# Exploring a minibinder for a DUF551 domain-containing protein

The target is a DUF551 domain-containing protein: MKWNKLTVRELTKEEQEEYGYETLWDGPLPELDEEVLVTYPLSSGEFVDTFIDTWVDFEVGLGFENTDNDVIYWMELPKYNGELDD

The starting minibinder: GPRRLRTPEDVERFVRENDPDPRLRNVRVLMLAERDNIVGAILEDRDGDYWFLRVEYPADDRDDDAEPESYRIRRLGGRLPRNVREWLRRHR

Predicted complex (target, then binder):
């Protein structure tokens, strides 16, 4: 399983005037309404314990419901595939 | 009142009618935005906690009395999302 990295990129002043946004998420995005595993680094460099969050469209921009950090890592939730040893 | 959410009052009525949580009886609407067939709203309750309402209407129904196909009301965990904070700053 591979963690995907998201970073916040600030738009240039020219871009902000044209588009009306100040920041943009850079990196692979989850699908809308997808629940994913999330973690992010603290200022100490330690990562918080992983948790589940939802990627949503707030109609004024994309983001997680419960996580906002300049750097965020996410990965798809593991899925049960029905192949277990009994 | 109208089913399509056009004003903060429409949003206040909608959450009151569709969610039993008493914290949603008295909310302030911080953001109300519509794009295509989706209406989104950010609410603040009396304790200062934030909520996100998302209502999806049928894509081919623009009437004020359209019924939603789906909706979700969820409490947000902490600070407002970055894009919402930027929107609020621009619309002050």
């Amino acid at each position: 399983m591979k963690w995907n990295k998201l970073t916040v990129r600030e738009l240039t002043k020219e871009e902000q005037e044209e588009y009306g946004y100040e920041t943009l998420w850079d990196g692979p995005l989850p699908e809308l309404d997808e629940e994913v595993l999330v973690t992010y680094p603290l200022s100490s460099g330690e990562f918080v314990d992983t948790f589940i969050d939802t990627w949503v469209d707030f109609e004024v921009g994309l983001g997680f419901e419960n996580t906002d950090n300049d750097v965020i890592y996410w990965m798809e939730l593991p899925k049960y595939n029905g192949e277990l040893d009994d | 009142g109208p089913r399509r959410l056009r004003t903060p009052e429409d949003v206040e009525r909608f959450v009151r009618e569709n969610d039993p949580d008493p914290r949603l009886r008295n909310v302030r609407v911080l953001m109300l935005a519509e794009r295509d067939n989706i209406v989104g709203a950010i609410l603040e309750d009396r304790d200062g906690d934030y909520w996100f309402l998302r209502v999806e209407y049928p894509a081919d129904d623009r009437d004020d009395d359209a019924e939603p196909e789906s909706y979700r009301i969820r409490r947000l965990g902490g600070r407002l999302p970055r894009n919402v904070r930027e929107w609020l700053r621009r619309h002050r």

All structures and binding effects described here are computed predictions, and none has been measured.

## 1. What happens when the binder takes Leu76Lys and Glu86Met?

This variant is predicted to bind far more weakly than its parent, the starting design. In the parent, loop residue Leu76 rests against target Glu65, while Glu86 in helix 2 touches target Thr23 and the like-charged Glu22. Methionine removes the charge at 86, but the variant cannot be placed reliably on the target, and neither mutation can be blamed alone.

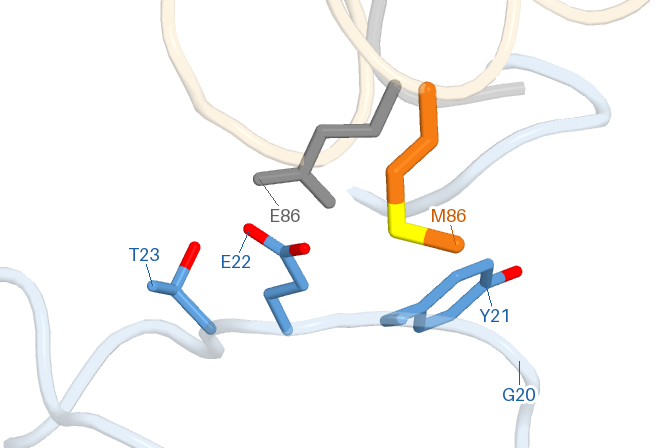
Glu86Met near target Tyr21, Glu22 and Thr23, with the old side chain gray, the new one orange and target residues blue. These views use one predicted model apiece and draw its polar contacts as dashes; the discussion ignores those that don't recur across predictions.

## 2. How do Gly77Lys and Glu86Gln fare?

The pair is predicted to be harmless but no improvement, so the parent stays. Lys77 preserves the binder loop's backbone hydrogen bond to target Asn66 and also leans against that residue. Gln86 still touches target Glu22, now without a negative charge, but loses target Thr23.

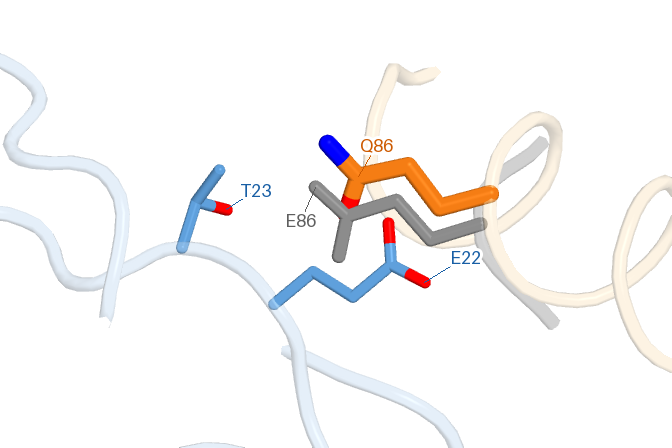
Glu86Gln beside target Glu22 and Thr23.

## 3. What do Val84Ile and Arg90Leu do?

These helix 2 mutations are predicted to be harmful together and are dropped. The parent's Val84 sits against target Phe58, whereas Arg90 has no consistent partner. Isoleucine's extra carbon might crowd the phenyl ring, but without a dependable model of the complex, the cause remains open.

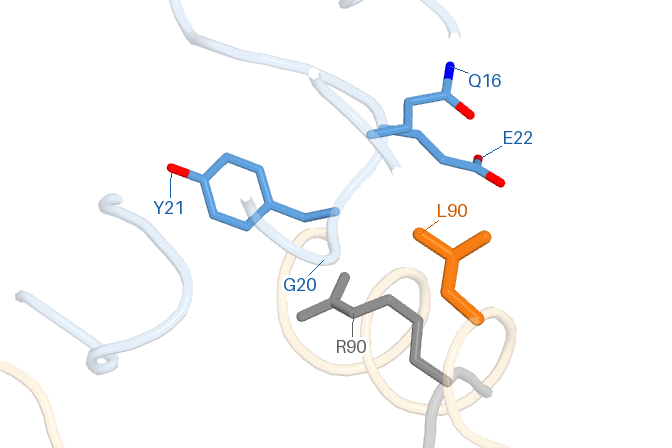
Arg90Leu with target Gln16, Tyr21 and Glu22.

## 4. What comes of Ala33Arg with Glu86Asp?

The variant is predicted to bind more weakly. In binder strand 1, Ala33 only grazes target Glu59 and Val60, while arginine reaches the Glu59 backbone with a hydrogen bond. Binder Arg54 also gains a salt bridge to target Asp33. The shorter Asp86, however, loses target Glu22 and Thr23. That loss may outweigh the gains, though the mutations' effects cannot be separated.

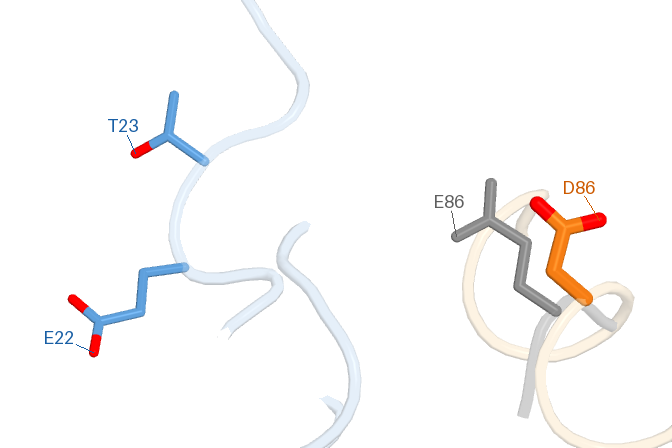
Glu86Asp near target Glu22 and Thr23.

## 5. How does Phe52Tyr combine with Glu86Gln?

This combination is predicted to be harmful, leaving the starting design as the parent. In binder strand 3, Tyr52 keeps phenylalanine's contact with target Phe58 and adds a hydrogen bond to the backbone of target Asp57. Gln86 stays against target Glu22 and Thr23 and hydrogen bonds to the latter. These apparently favorable contacts do not explain the result.

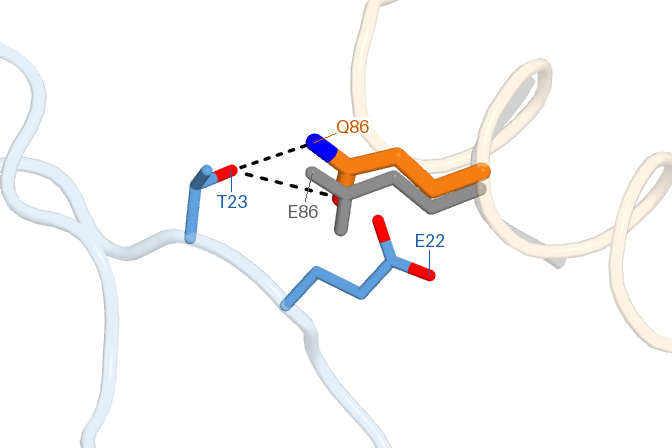
Glu86Gln alongside target Glu22 and Thr23.

## 6. How does Phe52Tyr combine with Asn83Pro?

This variant is predicted to bind more tightly and becomes the parent, carrying both mutations forward. Tyr52 lies against target Val56 and Phe58 and hydrogen bonds to target Glu59 and the Asp57 backbone. Early in binder helix 2, Asn83 touches target Gly61 and hydrogen bonds to the Leu62 backbone. Proline gives up that bond and nestles against target Val60, Gly61 and Leu62, while binder Arg82 loses its backbone hydrogen bond to target Asp68.

Proline often suits a helix's first turn, and its compact ring may fit this surface, but the gain belongs to the pair.

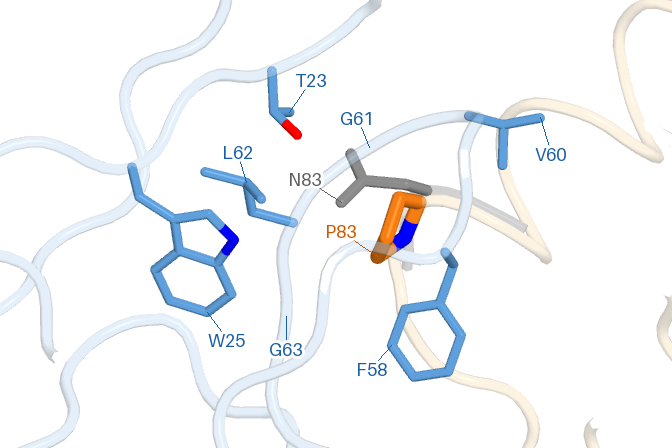
Asn83Pro with target Phe58, Val60, Gly61, Leu62 and Gly63.

## 7. What is the effect of Arg85Tyr?

The mutation is predicted to be helpful and joins the parent. Arg85 in helix 2 forms a salt bridge with target Asp68, yet tyrosine has no lasting target contact. The benefit may be indirect: binder Arg35, Pro83 and Arg90 gain contacts with target Tyr21, Gly63 and Gln16, respectively, and binder Glu86 no longer lies close to target Glu22. Hydrogen bonds to target Thr23 and the Glu59 backbone are lost in exchange.

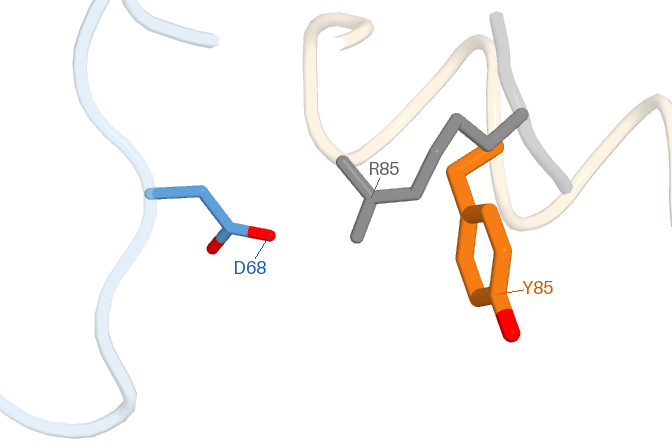
Arg85Tyr near target Asp68.

## 8. What do Pro83Tyr and His91Tyr do together?

They are predicted to be very harmful. The parent's Pro83 fits against target Phe58, Gly61, Leu62 and Gly63, while His91, at the far end of helix 2, has no regular partner. No reliable bound arrangement emerges for the variant. Tyrosine may be too bulky at 83, although His91Tyr could also contribute.

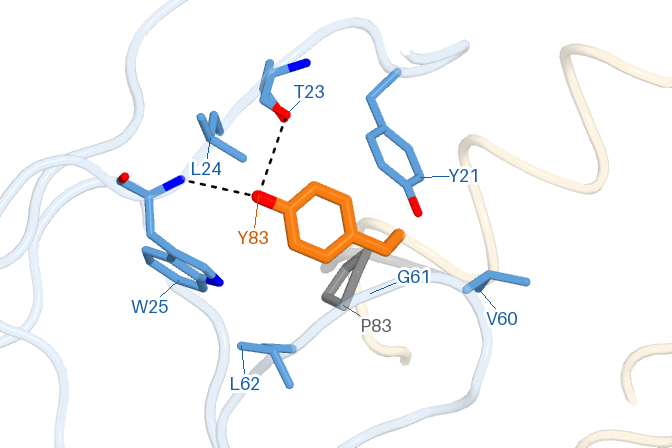
Pro83Tyr among target Trp25, Val60, Gly61 and Leu62.

## 9. Does Trp87Tyr change anything?

The swap is predicted to be harmless, and with no clear gain the parent keeps tryptophan. Either ring reaches from binder helix 2 to target Val60, suggesting that a smaller aromatic side chain is enough to cover this hydrophobic spot.

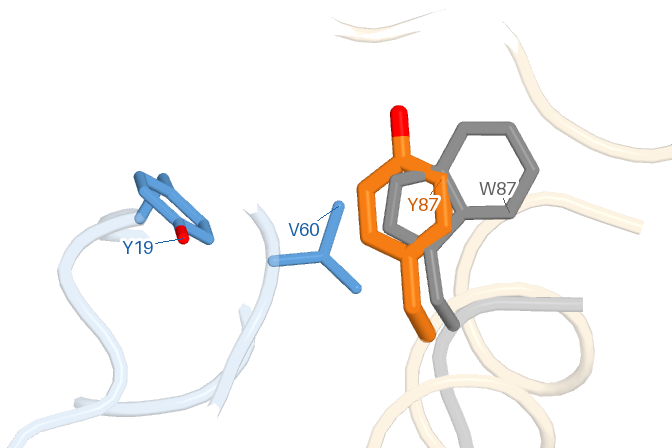
Trp87Tyr with target Tyr19 and Val60.

## 10. How do Gly40His and Pro83Arg fare?

The variant is predicted to bind much more weakly. Gly40, in binder strand 2, just brushes target Glu59, and Pro83 sits against target Phe58 and the stretch from Gly61 to Gly63. Both replacements are far larger, so crowding is plausible, but the variant's placement is too uncertain to show new contacts.

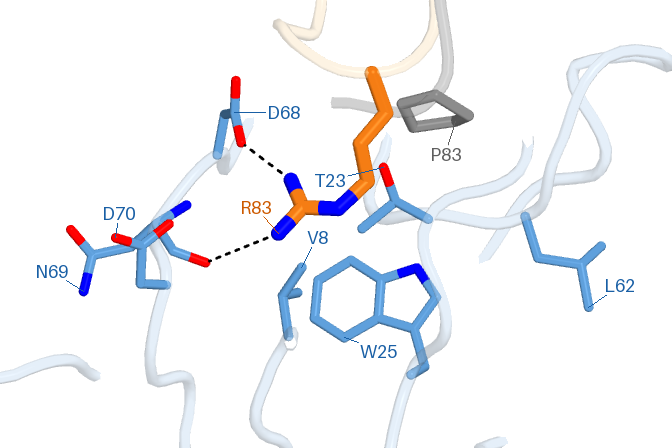
Pro83Arg near target Trp25, Leu62, Asp68 and Asp70.

## 11. What does the charge reversal Arg74Glu do?

It is predicted to be harmless, though it is not adopted. In binder strand 4, a salt bridge to target Glu65 gives way to neighboring negative charges, and binder Arg90 also loses target Gln16. The bridge may contribute little, as is common where water screens surface charges.

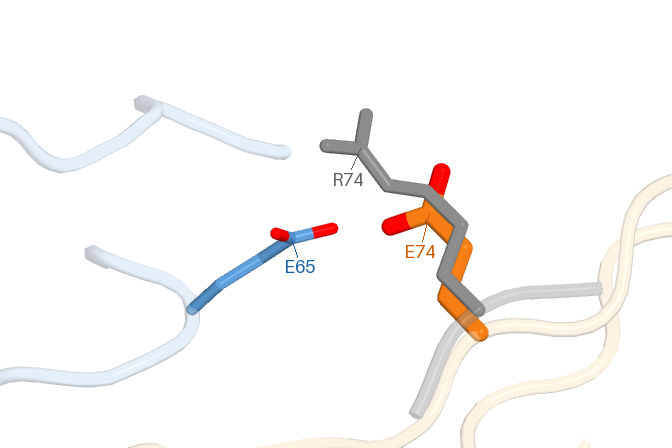
Arg74Glu beside target Glu65.

## 12. What happens with Pro83Ile?

This single mutation is predicted to be very harmful. Proline's fit against target Phe58 and Gly61 through Gly63 gives way to a complex that cannot be modelled with confidence. Isoleucine branches close to the backbone and may sit poorly here, suggesting that hydrophobicity alone is not enough.

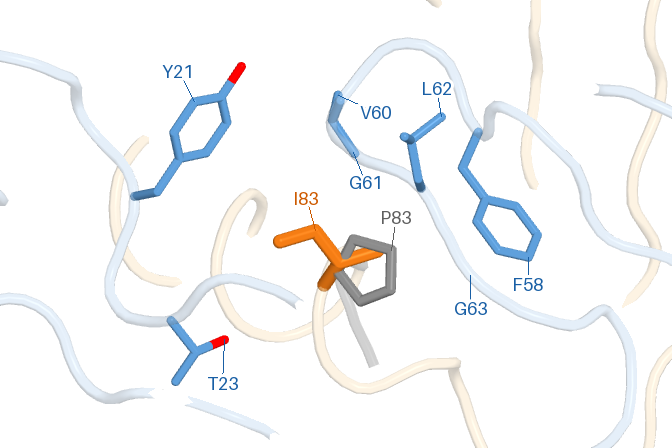
Pro83Ile with target Phe58, Gly61, Leu62 and Gly63.

## 13. How does Arg90Phe affect binding?

The variant is predicted to bind more weakly. In binder helix 2, Phe90 retains arginine's contact with target Gln16 and adds one with target Glu22. These neighbors are polar or acidic, so a flexible, positive side chain probably suits them better than a nonpolar ring.

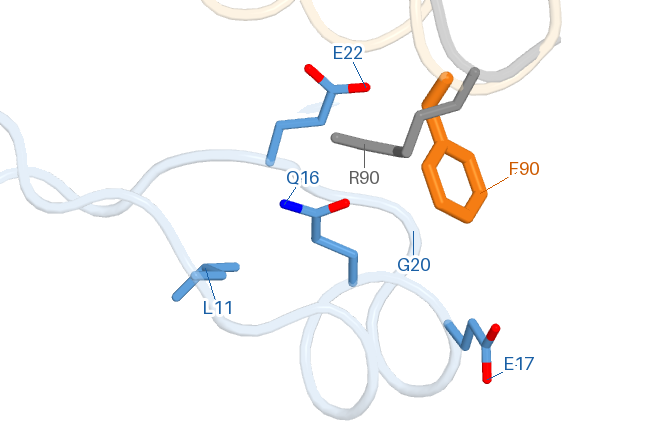
Arg90Phe near target Leu11, Gln16 and Glu22.

## 14. What comes of Pro83Thr?

Threonine is predicted to be very harmful. It still touches target Phe58 and Gly61 but lacks proline's contacts with Leu62 and Gly63. Binder Arg82 also loses target Trp25. A salt bridge from binder Arg35 to target Glu59 and a contact from binder Leu76 to target Phe58 apparently cannot compensate. Since threonine is small, proline's shape or rigidity seems to matter beyond its size.

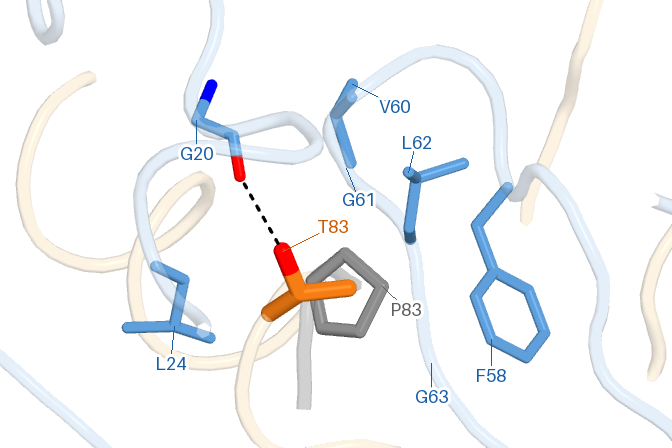
Pro83Thr beside target Phe58, Gly61, Leu62 and Gly63.

## 15. What does Met31Ser do?

With this strand 1 mutation, the binder is predicted to bind far more weakly. Met31 reaches target Val60, whereas the short, polar serine finds no stable partner. The binder shifts, and its Arg35 leaves target Tyr21, Asp57 and Glu59 for Tyr19. Methionine's hydrophobic contact may help hold the whole interface in position.

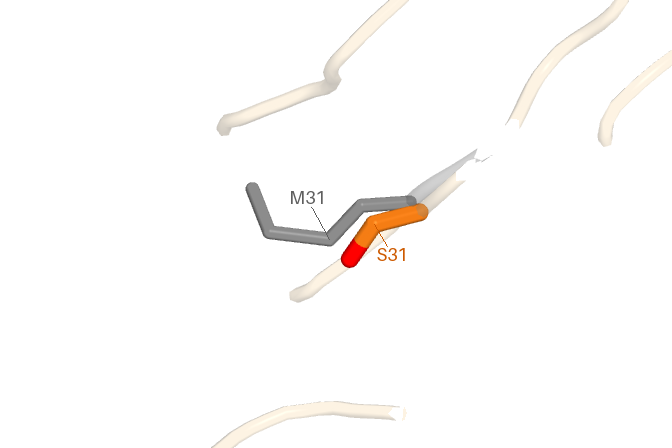
Met31Ser, with the old binder superimposed on the new pose and no target residue near enough to draw.

## 16. What is the effect of His91Met?

It is predicted to be very harmful. Neither side chain at this end of helix 2 touches the target consistently, although binder Arg35 loses target Tyr21 and binder Arg90 loses target Gln16. An indirect effect is possible, but the contacts do not readily explain so large a drop.

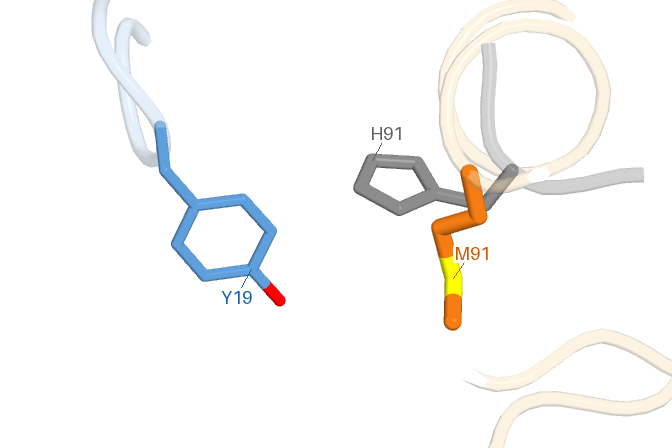
His91Met near target Tyr19.

## 17. How do Leu76His and Pro83Phe combine?

The variant is predicted to bind much more weakly. In the parent, Leu76 meets target Glu65 and Pro83 covers the patch around target Gly61, but the variant has no trustworthy bound model to compare. A poor fit for phenylalanine would agree with the other proline replacements, though the loop mutation may share responsibility.

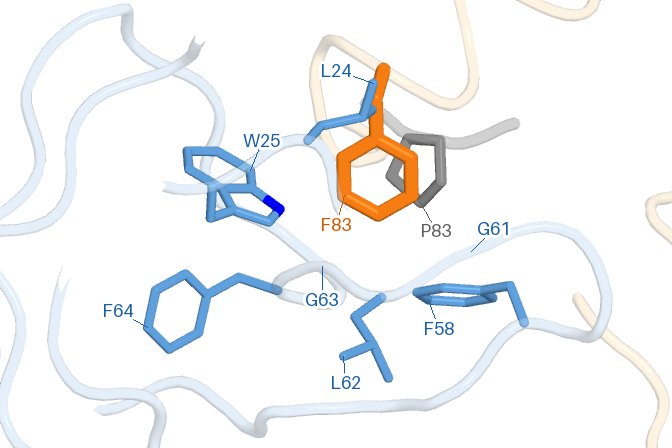
Pro83Phe, with the variant superimposed on the parent's pose, near target Phe58, Gly61, Leu62 and Gly63.

## 18. What happens with Glu86Ala?

Alanine is predicted to be helpful, and this variant becomes the parent. Glu86 only skims target Leu24, whereas Ala86 settles against target Glu10. Binder Pro81, Pro83 and Trp87 gain contacts with target Glu65, Val60 and Glu22, respectively. Binder Arg35 loses its salt bridge to target Asp57, and contacts with target Trp25 and Gln16 also go.

A small, neutral, helix-favoring residue may seat helix 2 better on this acidic surface. The earlier methionine, glutamine and aspartate came with other mutations in a different parent, so they offer no direct comparison.

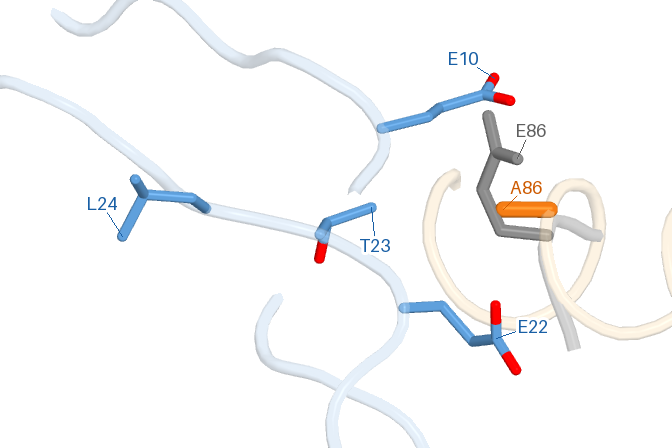
Glu86Ala with target Glu10, Glu22, Thr23 and Leu24.

## 19. What do Leu76Asn and Arg82Met do?

Together they are predicted to be very harmful, and the parent stands. Its Leu76 touches target Glu65, while Arg82 in helix 2 lies against target Val8 and forms salt bridges with target Asp68 and Asp70. The variant cannot be positioned reliably. Methionine's inability to pair with those acids is a plausible cause, but Leu76Asn may matter too.

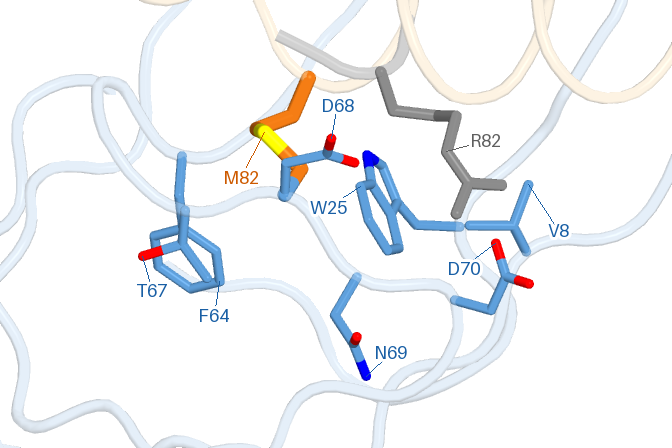
Arg82Met near target Val8, Trp25, Asp68 and Asp70.

## What does this target want from a binder?

The best design carries Phe52Tyr, Asn83Pro, Arg85Tyr and Glu86Ala, and is predicted to bind far more tightly than the starting design, with a confidently modelled interface.

Its sequence is: GPRRLRTPEDVERFVRENDPDPRLRNVRVLMLAERDNIVGAILEDRDGDYWYLRVEYPADDRDDDAEPESYRIRRLGGRLPRPVYAWLRRHR

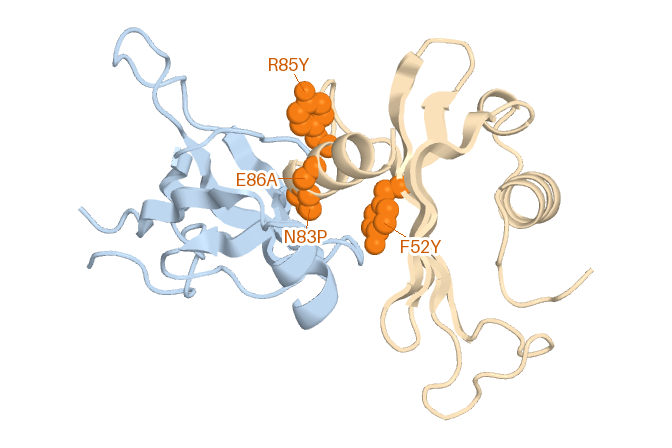
The final complex, with the target pale blue, the binder pale orange and side chains that differ from the start as orange spheres.

The predictions favor a close, largely nonpolar fit over the target stretch from Phe58 to Gly63. The clearest preferences are proline at binder position 83 and a long hydrophobic side chain at 31 to reach target Val60. Either tryptophan or tyrosine serves at 87. Binder Tyr52, Pro81 and Val84 surround target Phe58, with the tyrosine also hydrogen bonding to target Asp57 and Glu59.

Around this patch, the models pair binder arginines with target acids: Arg72 with Asp33, Arg82 with Asp68 and Asp70, Arg89 with Glu10, and Arg90 with Glu22. Yet not every salt bridge is needed for predicted binding. Binder position 74 tolerates charge reversal, and 85 does better with tyrosine. At 86, small, neutral alanine is favored over glutamate.

The predictions argue against swapping the binder's Pro83 for branched or bulky residues, shortening Met31 to serine, or putting phenylalanine at 90. They also favor keeping His91 over methionine, even though it has no consistent contact with the target.